# Mutating a nanobody against an Anaerococcus methyltransferase

The target is a class I SAM-dependent methyltransferase from Anaerococcus, possibly a single domain of it: MLTNKGFDFWSKEYDKSVEISNNDGSYPFAGYNNILNEIYNDILSKSYSNILDLGFGTGTLTSRLYECGYKVYGQDFSKKMLEVSKEKMPHAKLYLGDFSNGLVDPLLEHKYDAIIATYSLHHLTNKKKIKFLKDLQKLLNNKGCIYIGDIIFSSRKEHDKCMIDAKNEWDKDEIYFVVDEFKDYFPKMKFKKISDCSGIITLNKYI

The starting binder is a nanobody, numbered sequentially along its chain: QVQLQESGGGLVQPGGSLRLSCAASGTIFSLAAAGWYRQAPGKERELVASITRGGNTNYAESVEGRFTISRDNVKNTLYLQMNSLKPEDTAMYYCRDYRSDSWGQGTQVTVSS

The predicted pose of the binder on its target:
């Protein structure tokens, strides 16, 4: 796992990789723009107010929501991303913190209508993902929703096929969601496949 | 497609007021989040105010306290009440529906003695 400083440098290359992969329709960012747009449009279709964005990055999705008038809260472990996003969203409540240690205390003082994590949970083990998602469900308002837009596979078989097809491009250090492996912990978890290697998980307040 | 039509612009003296309206038509769904933008000659288009479906608002610093955005979901209409107008508010004003990313043709506001 990269250090905070190494991750900050890598963020420029991350944006370039997203453009290339999305344009090619290939791993790791196939369907990226569609994922962001679907989450954005679903939030706009509802009477939401408070939005928590986990791993907000340069604010690609979050700044669109901020411009619309939503109350934006966020956490990212990259100091560089925090600095960039604060310029775009001066009234947003944005904090530095590592998700493996949970949310920073100021974010725990609120309830949220939407909690968003886009391409930001890859470094968590499955055990940590489960705990983190259960903790996030407690922070939802009634009728609130968690949106996870990411590299996501329906089954381990589909995951392994993508890994083989990606060859040297596959990132062995990343831990992607495999929906079938989470269903026992979140029976009402919904998944919408967007590409061969990506999609949107949604979770409500209760299991 | 959502069709947007602005109205209510005009010539007004400094300190005066205007109310802009933006009527949405062309589809059966209502406006989602929507906003007012303005463009003065030689400048880039800038956000003036925005409002979510649920009523949360965002204002440019230069207009906060003077302008009020509101919406009527039954009439599918967006409003901008502009008070204490200044010469620097002179611009073409546009409404935008964020979901369809549609823009109107604009209404001119001119603040001059």
């Amino acid at each position: 796992m990269l250090t905070n400083k190494g991750f900050d440098f890598w963020s420029k290359e991350y944006d370039k990789s997203v453009e290339i992969s999305n344009n090619d329709g290939s791993y790791p960012f196939a369907g990226y723009n569609n994922i962001l747009n679907e989450i954005y449009n679903d939030i706009l279709s509802k009477s939401y107010s408070n939005i928590l964005d986990l791993g907000f990055g340069t604010g690609t999705l979050t700044s669109r929501l901020y411009e619309c008038g939503y109350k934006v809260y966020g956490q990212d472990f990259s100091k560089k991303m925090l600095e960039v996003s604060k310029e775009k969203m001066p009234h947003a409540k944005l904090y530095l913190g590592d998700f493996s240690n949970g949310l920073v205390d100021p974010l725990l003082e609120h309830k949220y209508d939407a909690i968003i994590a886009t391409y930001s949970l890859h470094h968590l083990t499955n055990k940590k993902k489960i705990k983190f998602l259960k903790d996030l469900q407690k922070l939802l308002n009634n009728k609130g929703c968690i949106y996870i837009g990411d590299i996501i596979f329906s089954s381990r078989k589909e995951h392994d096929k993508c890994m083989i097809d990606a060859k040297n491009e596959w990132d062995k250090d990343e831990i992607y969601f495999v929906v079938d492996e989470f269903k026992d912990y979140f029976p009402k978890m919904k998944f919408k496949k967007i590409s061969d290697c990506s999609g949107i998980i949604t979770l409500n307040k209760y299991i | 497609q959502v069709q947007l039509q602005e109205s209510g612009g005009g010539l007004v003296q400094p300190g005066g007021s205007l109310r802009l309206s933006c009527a949405a038509s062309g589809t059966i769904f209502s406006l989602a989040a929507a906003g007012w933008y303005r463009q003065a000659p030689g400048k880039e288009r800038e956000l003036v105010a925005s409002i979510t479906r649920g009523g949360n608002t965002n204002y440019a610093e230069s207009v906060e306290g003077r302008f009020t955005i509101s919406r009527d979901n039954v009439k599918n209409t967006l409003y901008l009440q502009m008070n204490s107008l200044k010469p620097e508010d002179t611009a073409m004003y546009y409404c935008r529906d964020y979901r369809s990313d549609s823009w109107g043709q604009g209404t001119q506001v001119t603040v001059s003695s």

Every structure and every effect on binding described here comes from computation, not experiment.

## Trial 1: Arg99Gln

Binder Arg99, in CDR3, grazes target Asn41, Leu44 and Ser45. Is Arg99Gln likely to improve, impair or maintain the starting design's binding?

Result: Likely improves, so this variant becomes the incumbent, the best design so far. Gln99 grazes the same residues. Binder Arg53 gains packing on target Ser45, while binder Tyr98 loses its packing on target Glu67. A shorter, neutral side chain may sit more easily beside this helix.

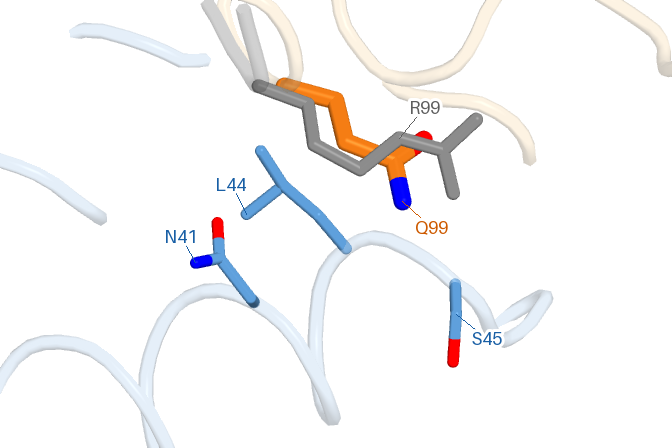
Arg99Gln beside target Asn41, Leu44 and Ser45, with the old side chain gray, the new one orange and target residues blue. Throughout, dashed lines are the polar contacts of just the one model drawn; some don't hold up in repeat predictions, and the text doesn't count them.

## Trial 2: Tyr98Pro

Binder Tyr98, in CDR3, rests against target Cys68. Is Tyr98Pro predicted to be better, worse or a tie with the incumbent?

Result: Far worse. No reliable complex emerges. Proline removes the aromatic ring and constrains the backbone, either of which could matter.

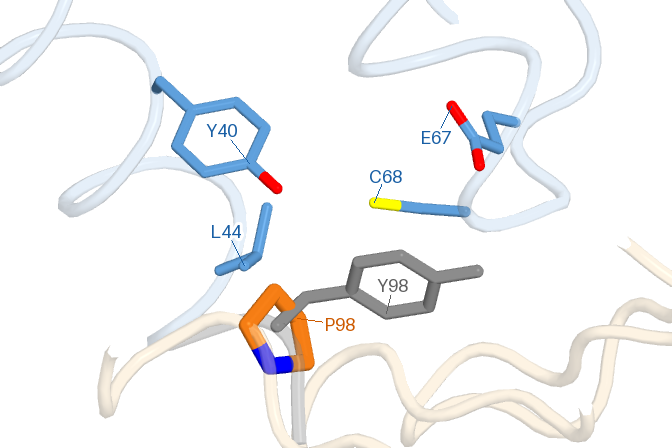
Tyr98Pro, overlaid on the earlier pose, near target Leu44, Glu67 and Cys68.

## Trial 3: Ala33Lys

Binder Ala33, in CDR1, packs against target Leu44 and Cys68. Will the target be bound less tightly after Ala33Lys?

Result: Yes, far less tightly, by prediction. The binder finds no dependable pose. A long, charged side chain probably fits poorly between these nonpolar neighbors.

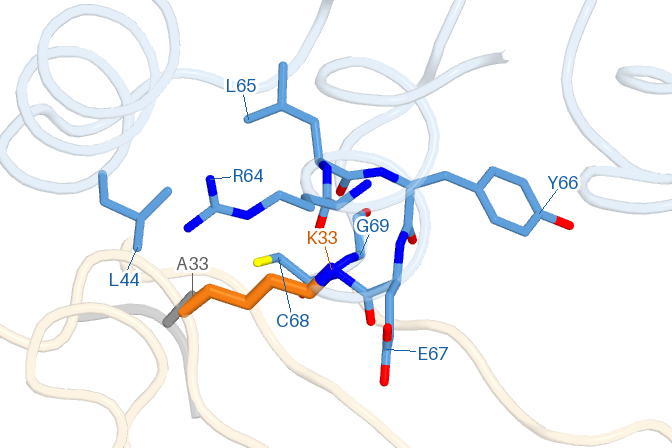
Ala33Lys, overlaid on the earlier pose, near target Leu44 and Cys68.

## Trial 4: Asn58His

Binder Asn58, in CDR2, hydrogen-bonds to the backbone of target Tyr66. Should Asn58His improve, impair or maintain predicted binding?

Result: Likely impairs. His58 packs on Tyr66 without that bond. Target Glu67 also loses a hydrogen bond from binder Tyr37 and a salt bridge from binder Arg96. The ring's packing apparently cannot make up for these polar contacts.

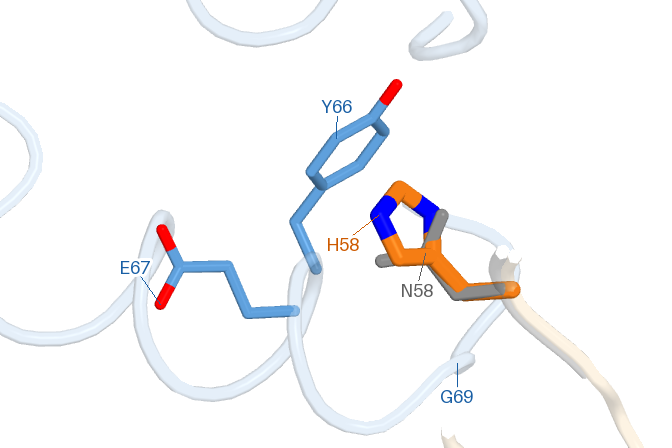
Asn58His near target Tyr66, Glu67 and Gly69, with the old binder overlaid on the new pose.

## Trial 5: Tyr98Val

The incumbent's Tyr98 lies against target Cys68. Which tag fits the prediction for Tyr98Val: better, worse or tie?

Result: Far worse. The complex cannot be modelled with confidence. Valine lacks proline's backbone constraint, so the loss of tyrosine itself is the likelier shared cause.

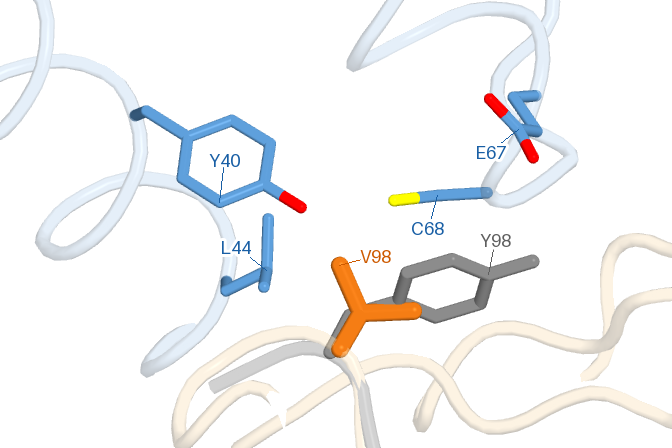
Tyr98Val, overlaid on the earlier pose, near target Leu44, Glu67 and Cys68.

## Trial 6: Ala33Val

The methyl group of binder Ala33 meets target Leu44 and Cys68. Is the target expected to be bound less tightly after Ala33Val?

Result: No, more tightly in the model, and this variant becomes the incumbent. Val33 keeps both contacts and binder Gln99 now packs on Leu44, although binder Arg96 loses its salt bridge to target Glu67. Valine plausibly fills this nonpolar spot better than alanine, without lysine's length or charge.

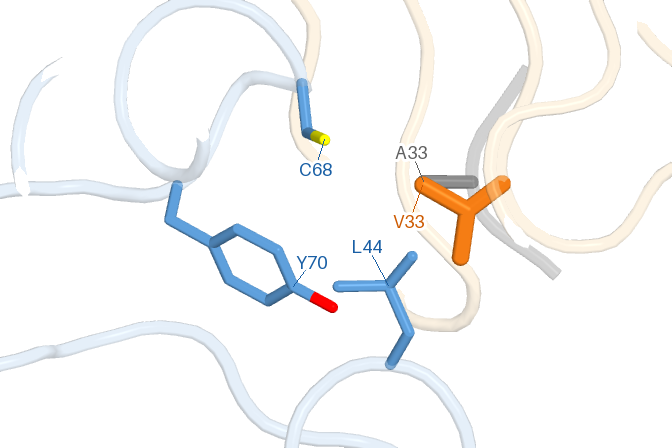
Ala33Val beside target Leu44, Cys68 and Tyr70.

## Trial 7: Ser50Thr + Thr57Val

In CDR2, binder Ser50 hydrogen-bonds to the backbone of target Glu67 and Cys68 and packs on Cys68. Binder Thr57 brushes target Gly69. Is Ser50Thr + Thr57Val likely to improve, impair or maintain binding?

Result: Likely impairs, greatly. Thr50 keeps only the Cys68 contacts, and Val57 has no stable partner. Binder Tyr37 and Leu47 stop packing on Glu67, and binder Asn58 loses its bond to target Tyr66. The extra methyl at 50 may push the surfaces apart, but the two mutations cannot be separated.

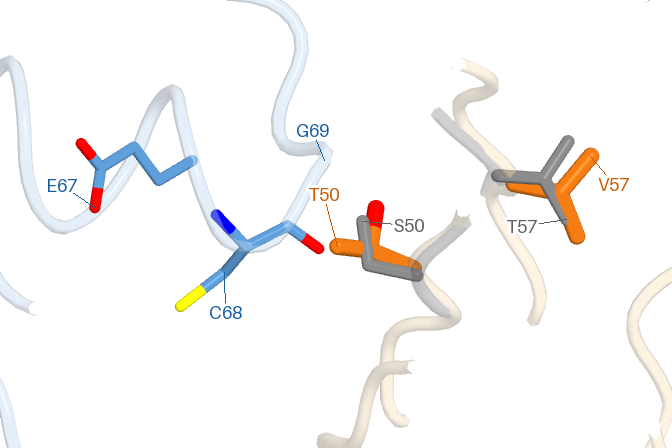
Ser50Thr + Thr57Val near target Glu67, Cys68 and Gly69, with the old binder overlaid on the new pose.

## Trial 8: Ile51Ala + Asn56Leu

In CDR2, binder Ile51 just reaches target Cys68, while binder Asn56 packs on and hydrogen-bonds to target Ser49. Is Ile51Ala + Asn56Leu predicted to be better, worse or a tie?

Result: Far worse. No trustworthy pose results. Leucine's side chain cannot hydrogen-bond, and alanine may give the loop less support, so either could be responsible.

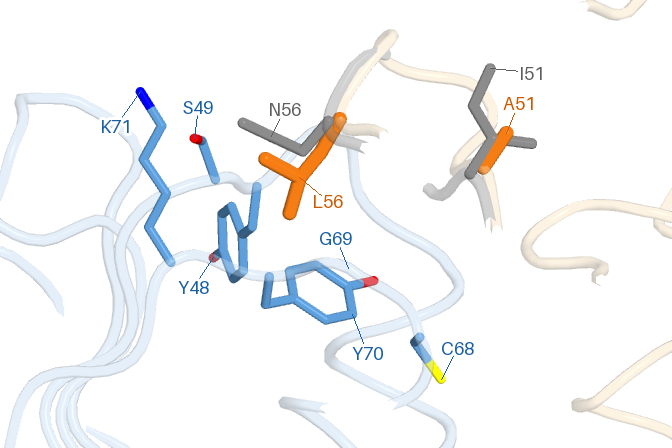
Ile51Ala + Asn56Leu, overlaid on the earlier pose, near target Ser49 and Cys68.

## Trial 9: Ser50Met

Binder Ser50 bonds to the target backbone at Glu67 and Cys68. Will the target be held less tightly after Ser50Met?

Result: Yes, the model predicts a much weaker hold. The binder's placement becomes uncertain. Methionine lacks the hydroxyl and is probably too long for such a close approach to the backbone.

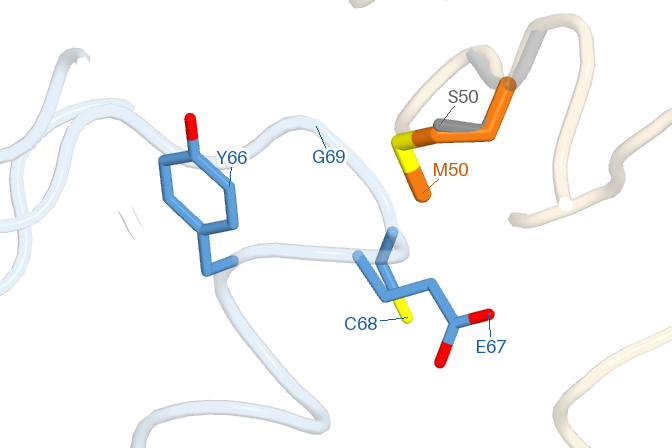
Ser50Met, overlaid on the earlier pose, near target Glu67 and Cys68.

## Trial 10: Gly54Ala

Binder Gly54, in CDR2, has no lasting target contact. Should Gly54Ala improve, impair or maintain predicted binding?

Result: Likely improves, making this the incumbent. Ala54 lightly touches target Ser47, Tyr48 and Ser49, while binder Arg53 loses a hydrogen bond to the backbone of target Ser45. The methyl may fill a small gap or steady the loop, though the contacts alone do not explain the gain.

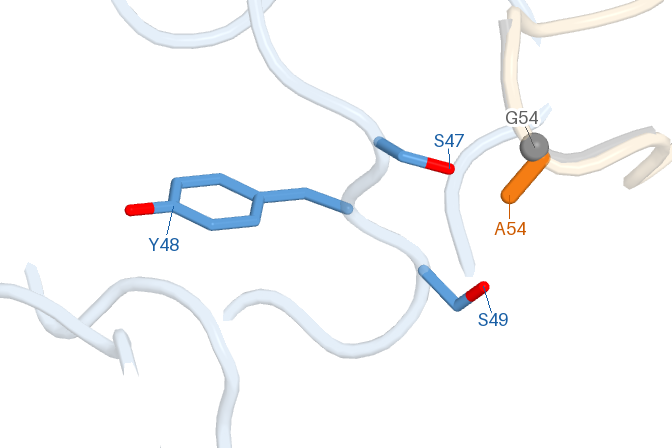
Gly54Ala beside target Ser47, Tyr48 and Ser49.

## Trial 11: Ala54Thr

Binder Ala54 skims the target loop from Ser47 to Ser49. Which tag fits the prediction for Ala54Thr: better, worse or tie?

Result: Worse. Thr54 packs on target Ser47 and hydrogen-bonds to Ser49 and the Tyr48 backbone, but binder Arg53 stops packing on target Lys46. The added bonds bring no net benefit, perhaps because the branched side chain shifts the loop.

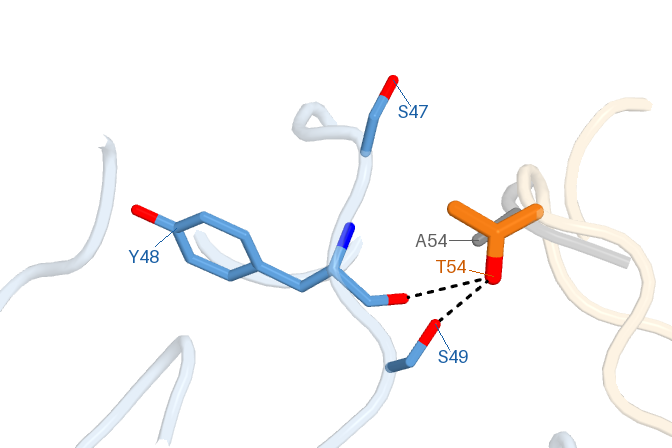
Ala54Thr beside target Ser47, Tyr48 and Ser49.

## Trial 12: Ser50Phe + Asn56Thr

Binder Ser50 bonds to the backbone of target Glu67 and Cys68, and binder Asn56 to target Ser49. Is the target expected to be bound less tightly after Ser50Phe + Asn56Thr?

Result: Yes, far less tightly in the model. No convincing complex forms. Phenylalanine could crowd the target backbone, and threonine may fall short of Ser49, but their separate effects are unknown.

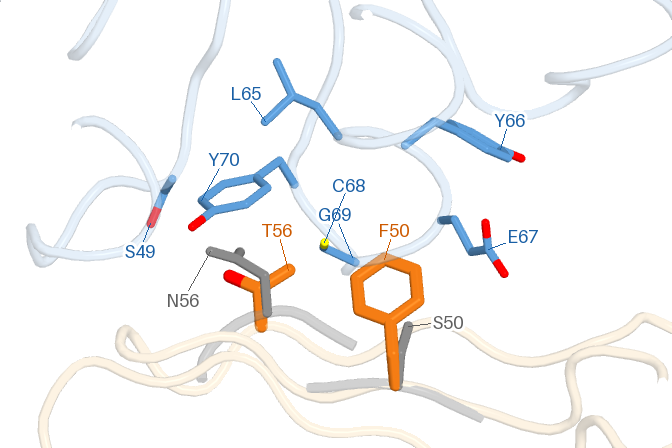
Ser50Phe + Asn56Thr, overlaid on the earlier pose, near target Ser49, Glu67 and Cys68.

## Trial 13: Ala32Lys + Ile51Met

In the incumbent, Ala32 of CDR1 has no stable target contact, and Ile51 grazes target Cys68. Is Ala32Lys + Ile51Met likely to improve, impair or maintain binding?

Result: Likely improves, and both mutations join the incumbent. Lys32 has no stable partner either, and Met51 still only grazes Cys68. The contacts do not account for the gain, and neither mutation can be credited alone.

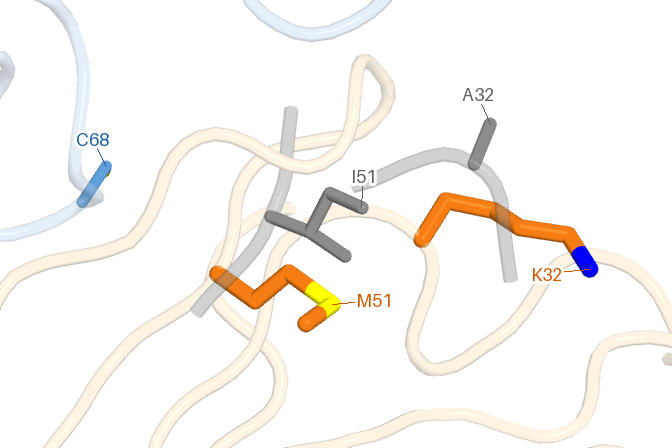
Ala32Lys + Ile51Met, shown with target Cys68.

## Trial 14: Ser50His + Thr52Asn

Binder Ser50 bonds to the backbone of target Glu67 and Cys68. Its CDR2 neighbor Thr52 packs on target Cys68, Gly69 and Tyr70. Is Ser50His + Thr52Asn predicted to be better, worse or a tie?

Result: Far worse. The pose is no longer reliable. This fits a size limit at position 50, although replacing Thr52 may also cost packing.

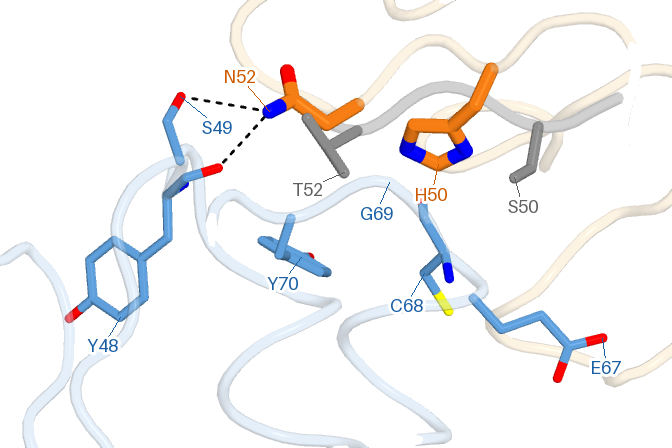
Ser50His + Thr52Asn, overlaid on the earlier pose, near target Glu67, Cys68, Gly69 and Tyr70.

## Trial 15: Asn56Tyr

Binder Asn56 both packs on and hydrogen-bonds to target Ser49. Will the target be bound less tightly after Asn56Tyr?

Result: Yes, predicted binding is far weaker. Tyr56 keeps the packing but loses the bond. Binder Ala54 takes over packing on target Ser47 from binder Arg53, which regains its bond to the target's Ser45 backbone. Asparagine's amide seems to have the length and geometry that suit Ser49.

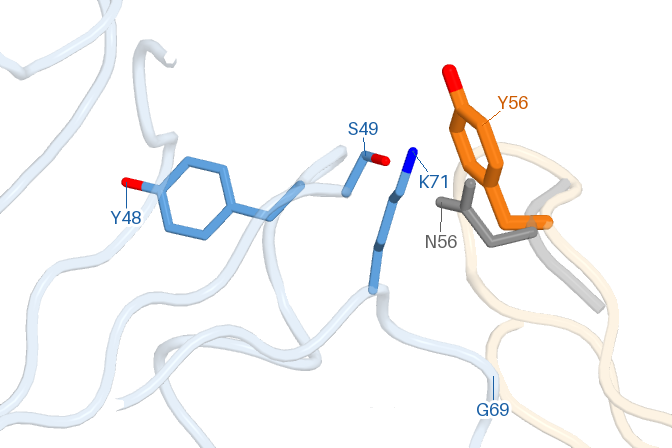
Asn56Tyr beside target Tyr48, Ser49, Gly69 and Lys71.

## Trial 16: Tyr98Arg

Binder Tyr98 sits against target Cys68. Should Tyr98Arg improve, impair or maintain predicted binding?

Result: Likely impairs, severely. No dependable pose is found, despite arginine's potential to pair with nearby target Glu67. Together with proline and valine, this suggests that tyrosine's broad ring matters.

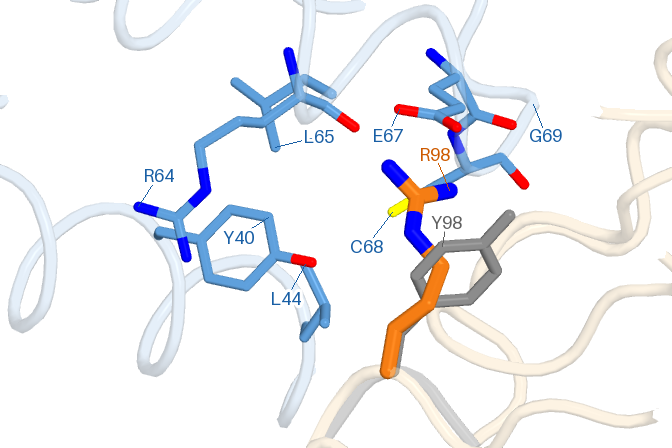
Tyr98Arg, overlaid on the earlier pose, near target Leu44, Glu67 and Cys68.

## Trial 17: Gly55Asp

Binder Gly55, in CDR2, makes no persistent target contact. Which tag fits the prediction for Gly55Asp: better, worse or tie?

Result: Roughly a tie, so the incumbent stays. Asp55 also lacks a stable partner, and its charge probably remains in solvent.

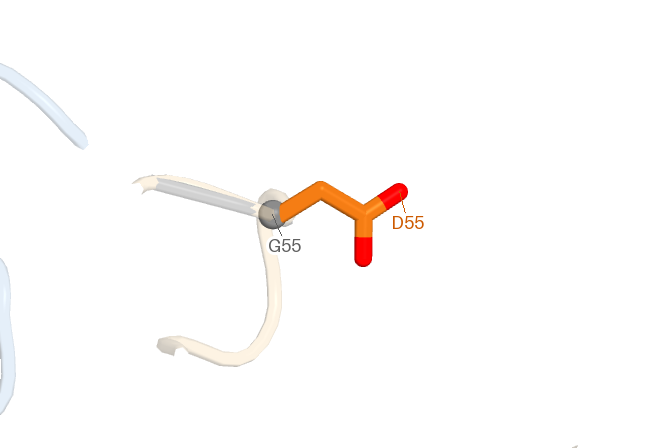
Gly55Asp, with no target residue close enough to be drawn.

## The final design and what the target wants

The best design carries Ala32Lys + Ala33Val + Ile51Met + Gly54Ala + Arg99Gln. It has a confidently modelled interface and is predicted to bind far better than the start.

Final sequence: QVQLQESGGGLVQPGGSLRLSCAASGTIFSLKVAGWYRQAPGKERELVASMTRAGNTNYAESVEGRFTISRDNVKNTLYLQMNSLKPEDTAMYYCRDYQSDSWGQGTQVTVSS

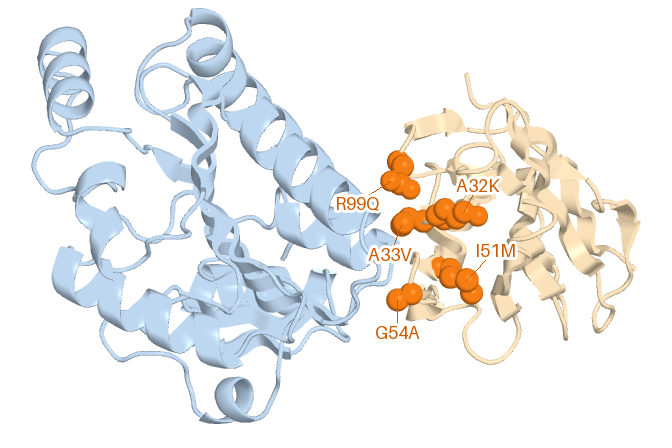
The final complex, with the target pale blue, the binder pale orange and side chains that differ from the start as orange spheres.

Around target Leu44 and Cys68, the predictions favor compact, nonpolar valine at binder position 33, tyrosine at 98, and neutral glutamine over arginine at 99.

Along the target stretch from Tyr66 to Tyr70, they favor small polar residues that reach the backbone: binder Ser50 and Asn58. Binder Thr52 adds packing there, and framework Tyr37 and Leu47 meet target Glu67, though none of these three is tested alone.

Along the target stretch from Leu44 to Ser49, binder Arg53, also untested, supplies packing and a backbone hydrogen bond. Here the predictions favor Asn56 for its bond to Ser49, and alanine over glycine or threonine at 54. Binder position 55 tolerates aspartate.

The predictions argue against anything larger than serine at binder position 50, lysine at 33, histidine at 58, and giving up Tyr98 or Asn56.